Q: What is the target, and where is its site?

A: It is DNA protection during starvation protein 2, of the ferritin-like Dps family. The site is mostly helical, combining the chain's C-terminal stretch with a few earlier residues.

Q: The target sequence is: MNQTAAALTTDAKTAIADALNQCVAETAVTTMLAQNFHWNVKGMGFGPLHDLFQKIYEDHFVAQDDLAERIRALDVHAEGMLAGMLKRSKINEHDGHANDKEMIRIMMEAQETLASTIAGAGQLAADHGDTLTEDLCIARGTEHEKFAWFLRAHLAG

The starting antibody Fv is: VH: EVQLVESGGGLVQPGGSLRLSCAASGFTFSDYSMHWVRQAPGKGLEWVASIVVDGGTTSYADSVKGRFTISADTSKNTAYLQMNSLRAEDTAVYYCARIPMSLDSEHFGGMDYWGQGTLVTVSS VL: DIQMTQSPSSLSASVGDRVTITCRASQSVSFFLAWYQQKPGKAPKLLIYSIRNLQSGVPSRFSGSRSGTDFTLTISSLQPEDFATYYCQQSYYAPFTFGQGTKVEIK

Co-folded model of the target and the binder:
């Protein structure tokens, strides 16, 4: 049966929270990436992409808090320093000098990386019976796969 | 009431051309991708082409690449399939269908409305 | 391209039977799996989107599930109006391929 945070061992809490801190870092870097692309996107597809990047960073801004609050519920420190987040993140910053198709591709790949990172944290939580963390990770993974799917639809096939 | 009405099917010789239309009403056309799906007599469904109405991005099945062109006219709420260099194996009922392209939609990846289809016969 | 392999190609069943149709994807399609019903001479009708979500107006006897890349459509108690051909479809990567179809016939 499922365990609450209070029922998990200290070792389990530490391992799960470390995986969630990875998710926070990548979500934060991707938040800023989406905001950067929102500011700098141009071309004939400007309006739809401008709105899409805004929807992404607004979603991801809220998601950072949801993930960090789960880390705190596990009684572990949430890592909030920008330098630390960049060091952890497998998702790279970008300077914003790209055409619309390149922005779509970069953001699609970031969403796919985030979905993979979140799935890993979810599996770790499931292995320890941490159902609340697993559920959060499934919800986040679904959102990132939806964003990736939507972005992919805007790339020529 | 959502409606999709196909037209433009008919009898054509191999190597000929036809243009199919899918007139849409009852919904915000630009919030959708439009799809053509065909069904040869007695056969299953085959996806043919799509266009994301907002932005105009297109995709095609390998069997029709270079011969078919999908387009959309937002002023007429109509999607089109220009079919060139038609072959006997293109004989089918051609359906249009829509997929929601809104991040707020529950209906991800589902073709929630279909037209009734238009028959294309390619025969010598 | 993602291949969708549907089985069986046909089945015979009686009213009230539990019917199960399977669709296997050649690779992950995430949540982008739909099921359609088609009756002779009619356009297909969406039954299920996103693996398990029922389209509005679809009876609760229909359900969808996943195990890995294997997807299942279940009709818990077959009704006379359910005799039709059923198709799965992935919409994850273009081309957005359909399964070959399963014809459900009255016995």
């Amino acid at each position: 049966m499922n365990q609450t945070a209070a029922a998990l061992t200290t070792d389990a809490k530490t391992a799960i929270a470390d995986a969630l801190n990875q998710c926070v870092a990548e979500t934060a870097v991707t938040t800023m990436l989406a905001q950067n692309f929102h500011w700098n996107v141009k071309g004939m597809g400007f309006g739809p992409l401008h709105d899409l990047f805004q929807k992404i960073y607004e979603d991801h801004f809220v998601a950072q808090d949801d993930l960090a609050e789960r880390i705190r519920a596990l009684d572990v420190h949430a890592e909030g320093m920008l330098a630390g987040m960049l060091k952890r993140s497998k998702i790279n910053e970008h300077d914003g000098h790209a055409n619309d198709k390149e922005m779509i591709r970069i953001m699609m790949e970031a969403q796919e990386t985030l979905a993979s990172t979140i799935a890993g944290a979810g599996q770790l939580a499931a292995d320890h019976g941490d159902t609340l963390t697993e559920d959060l990770c499934i919800a986040r993974g679904t959102e990132h796969e939806k964003f990736a799917w939507f972005l992919r639809a805007h790339l020529a096939g | 009431e959502v409606q999709l009405v196909e037209s433009g099917g008919g009898l054509v010789q191999p190597g000929g051309s036809l243009r199919l239309s899918c007139a849409a009403s009852g919904f915000t056309f630009s919030d959708y991708s439009m799809h053509w799906v065909r069904q040869a007599p007695g056969k299953g469904l085959e996806w043919v082409a799509s266009i994301v109405v907002d932005g105009g991005t297109t995709s095609y099945a390998d069997s029709v690449k270079g011969r078919f062109t999908i387009s959309a006219d937002t002023s007429k709420n109509t999607a089109y399939l220009q079919m060139n260099s038609l072959r006997a194996e293109d004989t089918a009922v051609y359906y249009c269908a829509r997929i929601p392209m809104s991040l707020d939609s529950e209906h991800f990846g589902g073709m929630d409305y279909w037209g009734q289809g238009t028959l294309v016969t390619v025969s010598s | 391209d993602i291949q969708m392999t549907q089985s069986p190609s046909s089945l015979s069943a009686s009213v009230g039977d539990r019917v199960t149709i399977t669709c296997r994807a050649s690779q992950s399609v995430s949540f982008f799996l739909a099921w359609y019903q088609q009756k002779p001479g009619k356009a297909p009708k969406l039954l299920i989107y996103s693996i398990r979500n029922l389209q509005s107006g679809v009876p609760s006897r229909f359900s969808g599930s996943r195990s890995g890349t294997d997807f299942t459509l279940t009709i818990s108690s077959l009704q006379p109006e359910d005799f039709a051909t059923y198709y799965c479809q992935q919409s994850y990567y273009a081309p957005f391929t359909f399964g070959q179809g399963t014809k459900v016939e009255i016995k």

How do they meet?

A: All structures and outcomes here come from a prediction model, with no binding measured. Numbering runs sequentially along each chain; H: and L: mark the antibody's heavy and light chains, and target residues have no prefix. CDR-H3 covers K146, F147, W149, F150 and A153, while CDR-H2 reaches P48 and the chain's end. The light chain meets T142, E145, W149 and R152.

Q: What does L:Y92F do, in CDR-L3?

A: It is predicted to be neutral. Tyrosine packs against R152 and hydrogen-bonds to it through the backbone. Phenylalanine loses the packing but keeps the bond, suggesting that the hydroxyl matters little. The starting design remains the running best.

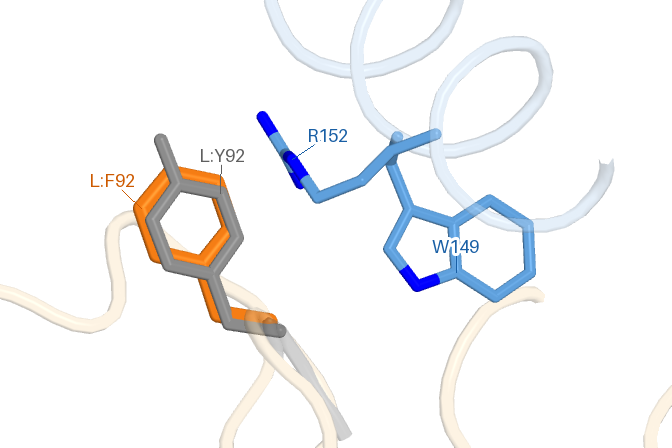
L:Y92F beside W149 and R152, with the old side chain gray, the new one orange and target residues blue. Each close-up shows one of several predicted models, with close polar atoms joined by dashes; some don't hold up in repeat predictions, and the text doesn't count them.

Q: And L:F31N, in CDR-L1?

A: This mutant is a far poorer predicted binder. Phenylalanine rests against T142, whereas with asparagine the model cannot place the antibody reliably. A small polar amide probably cannot replace the ring's broad surface.

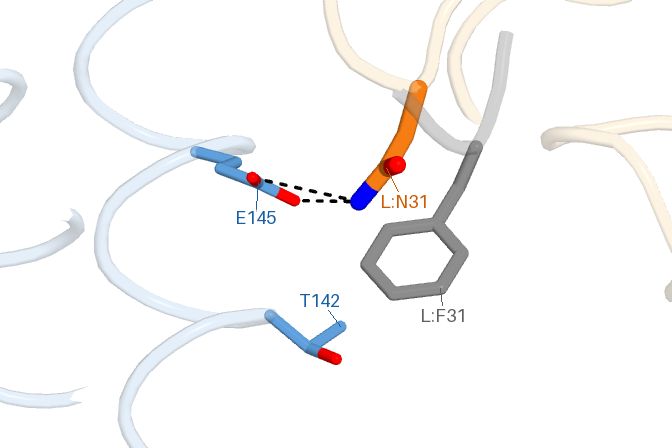
L:F31N with T142 and E145.

Q: What about its neighbor, L:S30I?

A: It is predicted to bind much more weakly. Serine donates a hydrogen bond to E145; with isoleucine, no dependable binding mode emerges. A bulky nonpolar group may sit badly beside that carboxylate.

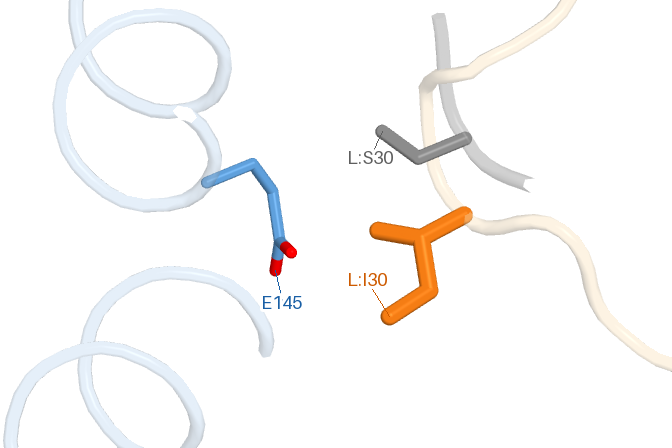
L:S30I next to E145.

Q: How does L:F32Y fare in the same loop?

A: It is far inferior by the score. Phenylalanine lies against W149, and adding a hydroxyl leaves the complex uncertain. The oxygen might lack room or a bonding partner, but there are no reliable new contacts to show this.

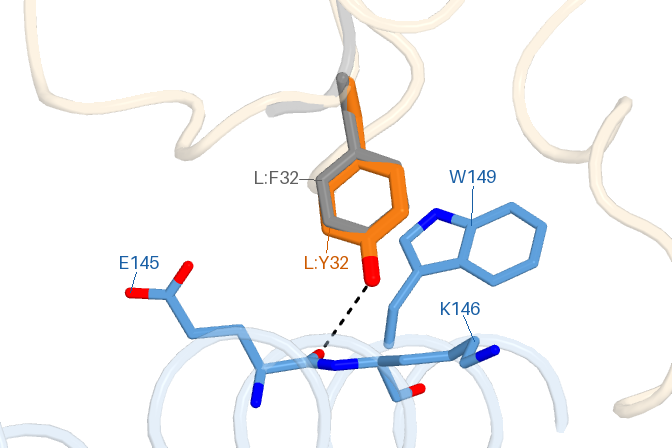
L:F32Y with E145, K146 and W149.

Q: What happens with H:F108I, in CDR-H3?

A: Predicted binding is about unchanged. Isoleucine packs against K146 and W149 just as phenylalanine does, and H:L103 gains contact with K146. Nonpolar bulk seems sufficient here, even without a ring. The swap is not kept.

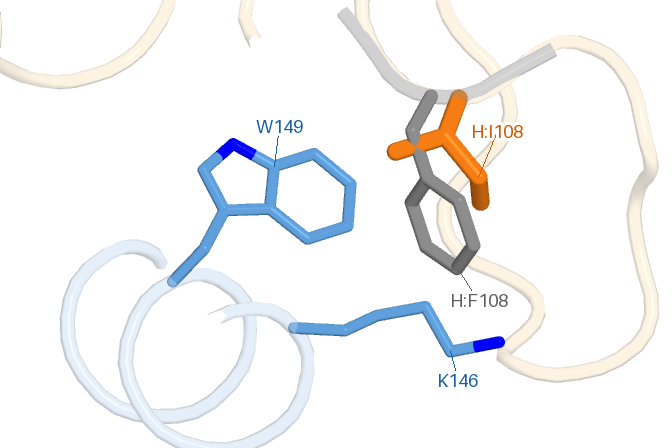
H:F108I alongside K146 and W149.

Q: And H:I99P, near the start of that loop?

A: It is predicted to be strongly deleterious. Isoleucine touches W149, while the proline mutant has no trustworthy placement. Proline restricts the backbone and removes its amide hydrogen, so it may distort the loop.

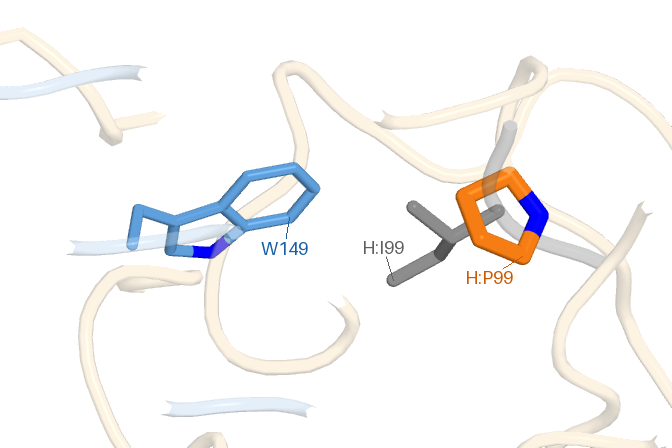
H:I99P near W149, laid onto the earlier design's pose.

Q: What does H:L103R do, further along CDR-H3?

A: It makes a much poorer predicted binder. Leucine nestles against F147 and F150; with arginine, the model finds no convincing complex. A charged group probably suits this aromatic patch badly, particularly with K55 and K146 nearby.

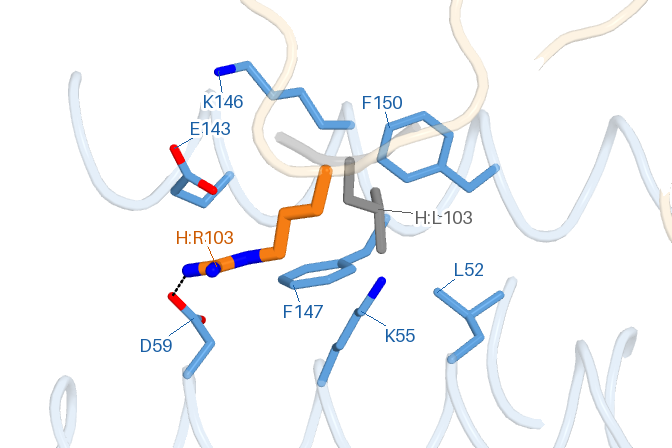
H:L103R among L52, K55, D59, E143, K146, F147 and F150.

Q: And H:D104V, next door?

A: This mutant is predicted to bind far more weakly. Aspartate only grazes K55, and with valine the binding mode is unresolved. So faint a contact does not explain the drop, though aspartate may offer favorable charge or shape the loop.

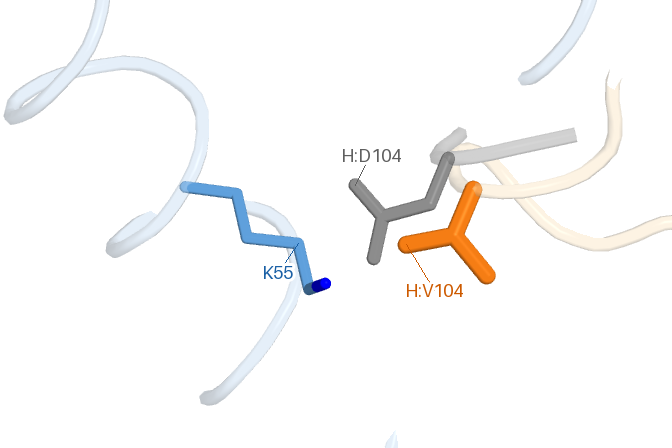
H:D104V near K55.

Q: How about H:L103F?

A: It is level with the running best by the score. Phenylalanine keeps leucine's contacts with F147 and F150, adds packing against K55 and K146, and forms a backbone hydrogen bond to K146. The patch appears to accept either hydrophobic residue, but the extra contacts bring no clear gain, so leucine stays.

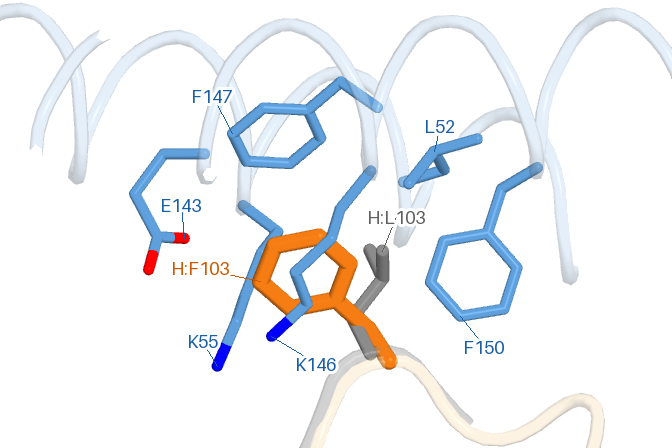
H:L103F among L52, K55, E143, K146, F147 and F150.

Q: What comes of L:Y92D?

A: The swap is predicted to be neutral and is not kept. Aspartate trades tyrosine's packing against R152 for a salt bridge, retaining the backbone hydrogen bond. Tyrosine, phenylalanine and aspartate all make that bond, so it probably counts for more than the side chain.

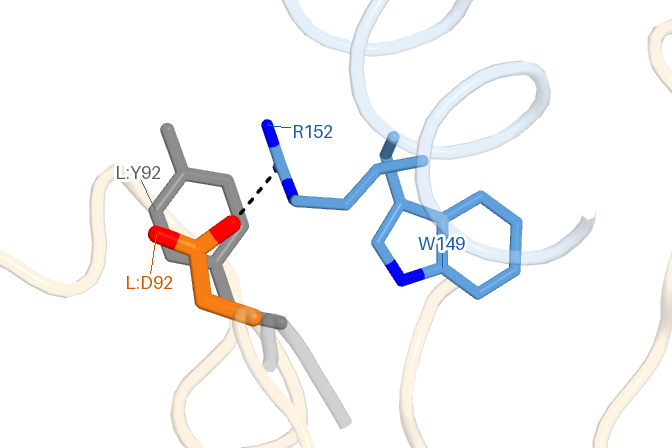
L:Y92D beside W149 and R152.

Q: What about H:G109A, in CDR-H3?

A: It is a better predicted binder and becomes the running best. Glycine only brushes W149, and alanine has no consistent target contact. Elsewhere, H:L103 gains packing against K146, and L:S30 against E145. The benefit seems indirect, perhaps because alanine limits the loop's flexibility.

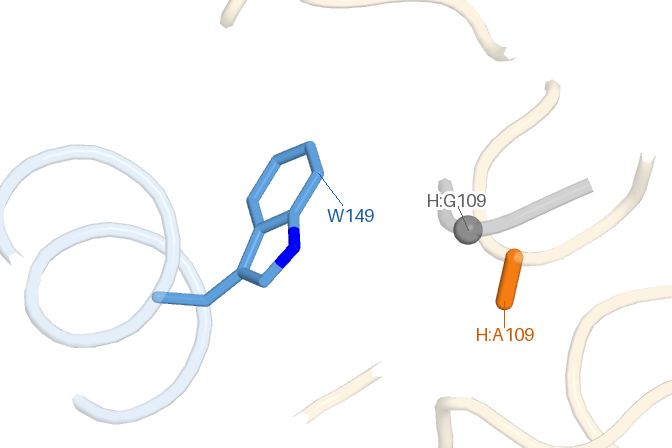
H:G109A near W149.

Q: What does adding L:V29I in CDR-L1 do?

A: The mutant is inferior by the score, so valine stays. Neither residue holds a contact with the target. L:F31 gains packing against E145, but L:S30 loses its packing there, L:Y92 loses contact with W149, and H:T58 loses its backbone hydrogen bond with G157. The extra carbon may nudge the loop and shift the fit.

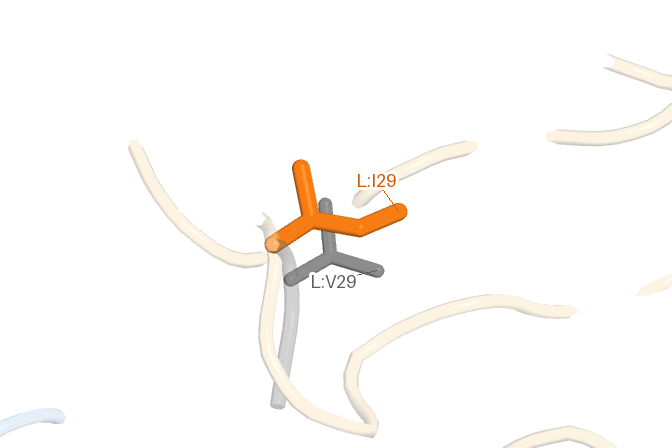
L:V29I, with no target residue close enough to draw.

Q: And H:G110F, in CDR-H3?

A: It is predicted to bind more tightly and becomes the running best, joining H:G109A. Neither glycine nor phenylalanine engages the target consistently. However, H:I99 and H:A109 gain packing against W149, and H:F108 against F150. H:M101 loses contact with A153, and the hydrogen bonds from H:T58 to G157 and L:S30 to E145 are absent. The ring may brace the loop against the target's aromatics, outweighing those losses.

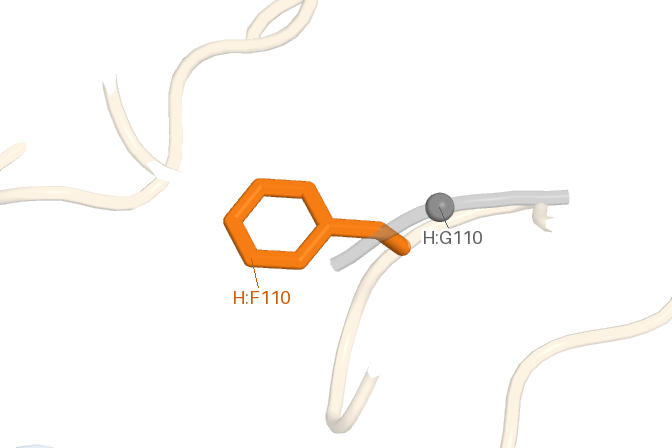
H:G110F, with no target residue near enough to show.

Q: What does H:I99P do on this background?

A: It is predicted to be strongly deleterious here too. Isoleucine packs against W149, and proline again leaves the antibody without a reliable placement. The loop apparently needs isoleucine's side chain or backbone geometry in both settings.

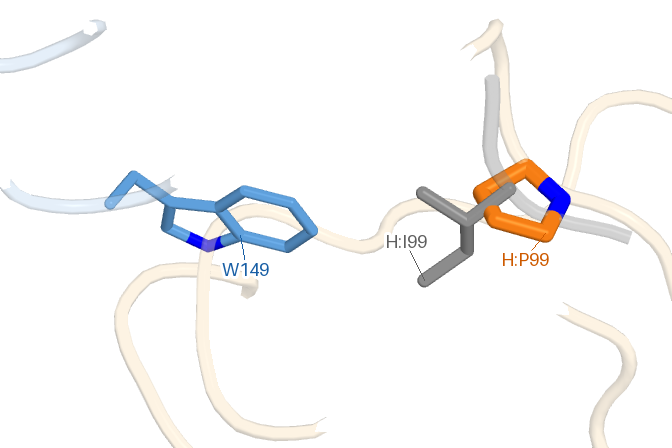
H:I99P near W149, overlaid on the earlier design's pose.

Q: Which design is best overall?

A: The one carrying H:G109A and H:G110F, a far better predicted binder than the start, with a confidently modelled interface.

Its sequence is: VH: EVQLVESGGGLVQPGGSLRLSCAASGFTFSDYSMHWVRQAPGKGLEWVASIVVDGGTTSYADSVKGRFTISADTSKNTAYLQMNSLRAEDTAVYYCARIPMSLDSEHFAFMDYWGQGTLVTVSS VL: DIQMTQSPSSLSASVGDRVTITCRASQSVSFFLAWYQQKPGKAPKLLIYSIRNLQSGVPSRFSGSRSGTDFTLTISSLQPEDFATYYCQQSYYAPFTFGQGTKVEIK

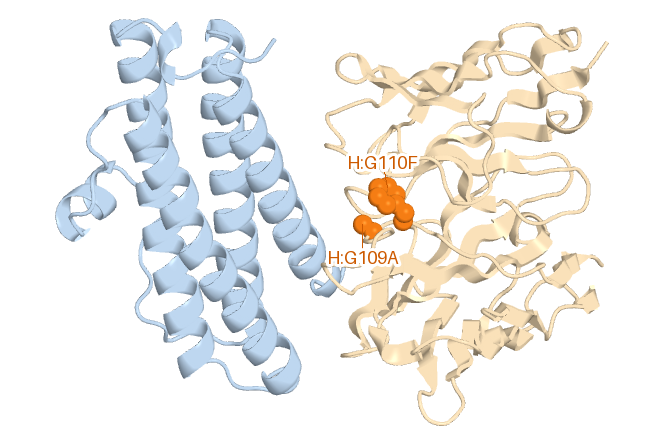
The whole final complex, with the target pale blue, the binder pale orange and side chains that differ from the start as orange spheres.

Q: What does this target want from a binder?

A: The predictions favor nonpolar packing around W149, F150 and F147. H:I99, H:M101, H:F108, H:A109 and L:F32 surround W149, while H:L103 reaches both phenylalanines. Leucine or phenylalanine suits H:103, and phenylalanine or isoleucine suits H:108. Alanine at H:109 and phenylalanine at H:110 are favored over glycine, probably for loop support.

The light chain does best with phenylalanine at L:31 and L:32. Backbone hydrogen bonds link L:S91 to W149 and L:92 to R152, the latter tolerating varied side chains. H:V52 and H:T57 cover A153 to L155, and framework H:K65 bonds to G157's backbone, though these positions are untested.

The predictions disfavor proline at H:99, arginine at H:103, valine at H:104, isoleucine at L:29 or L:30, asparagine at L:31 and tyrosine at L:32.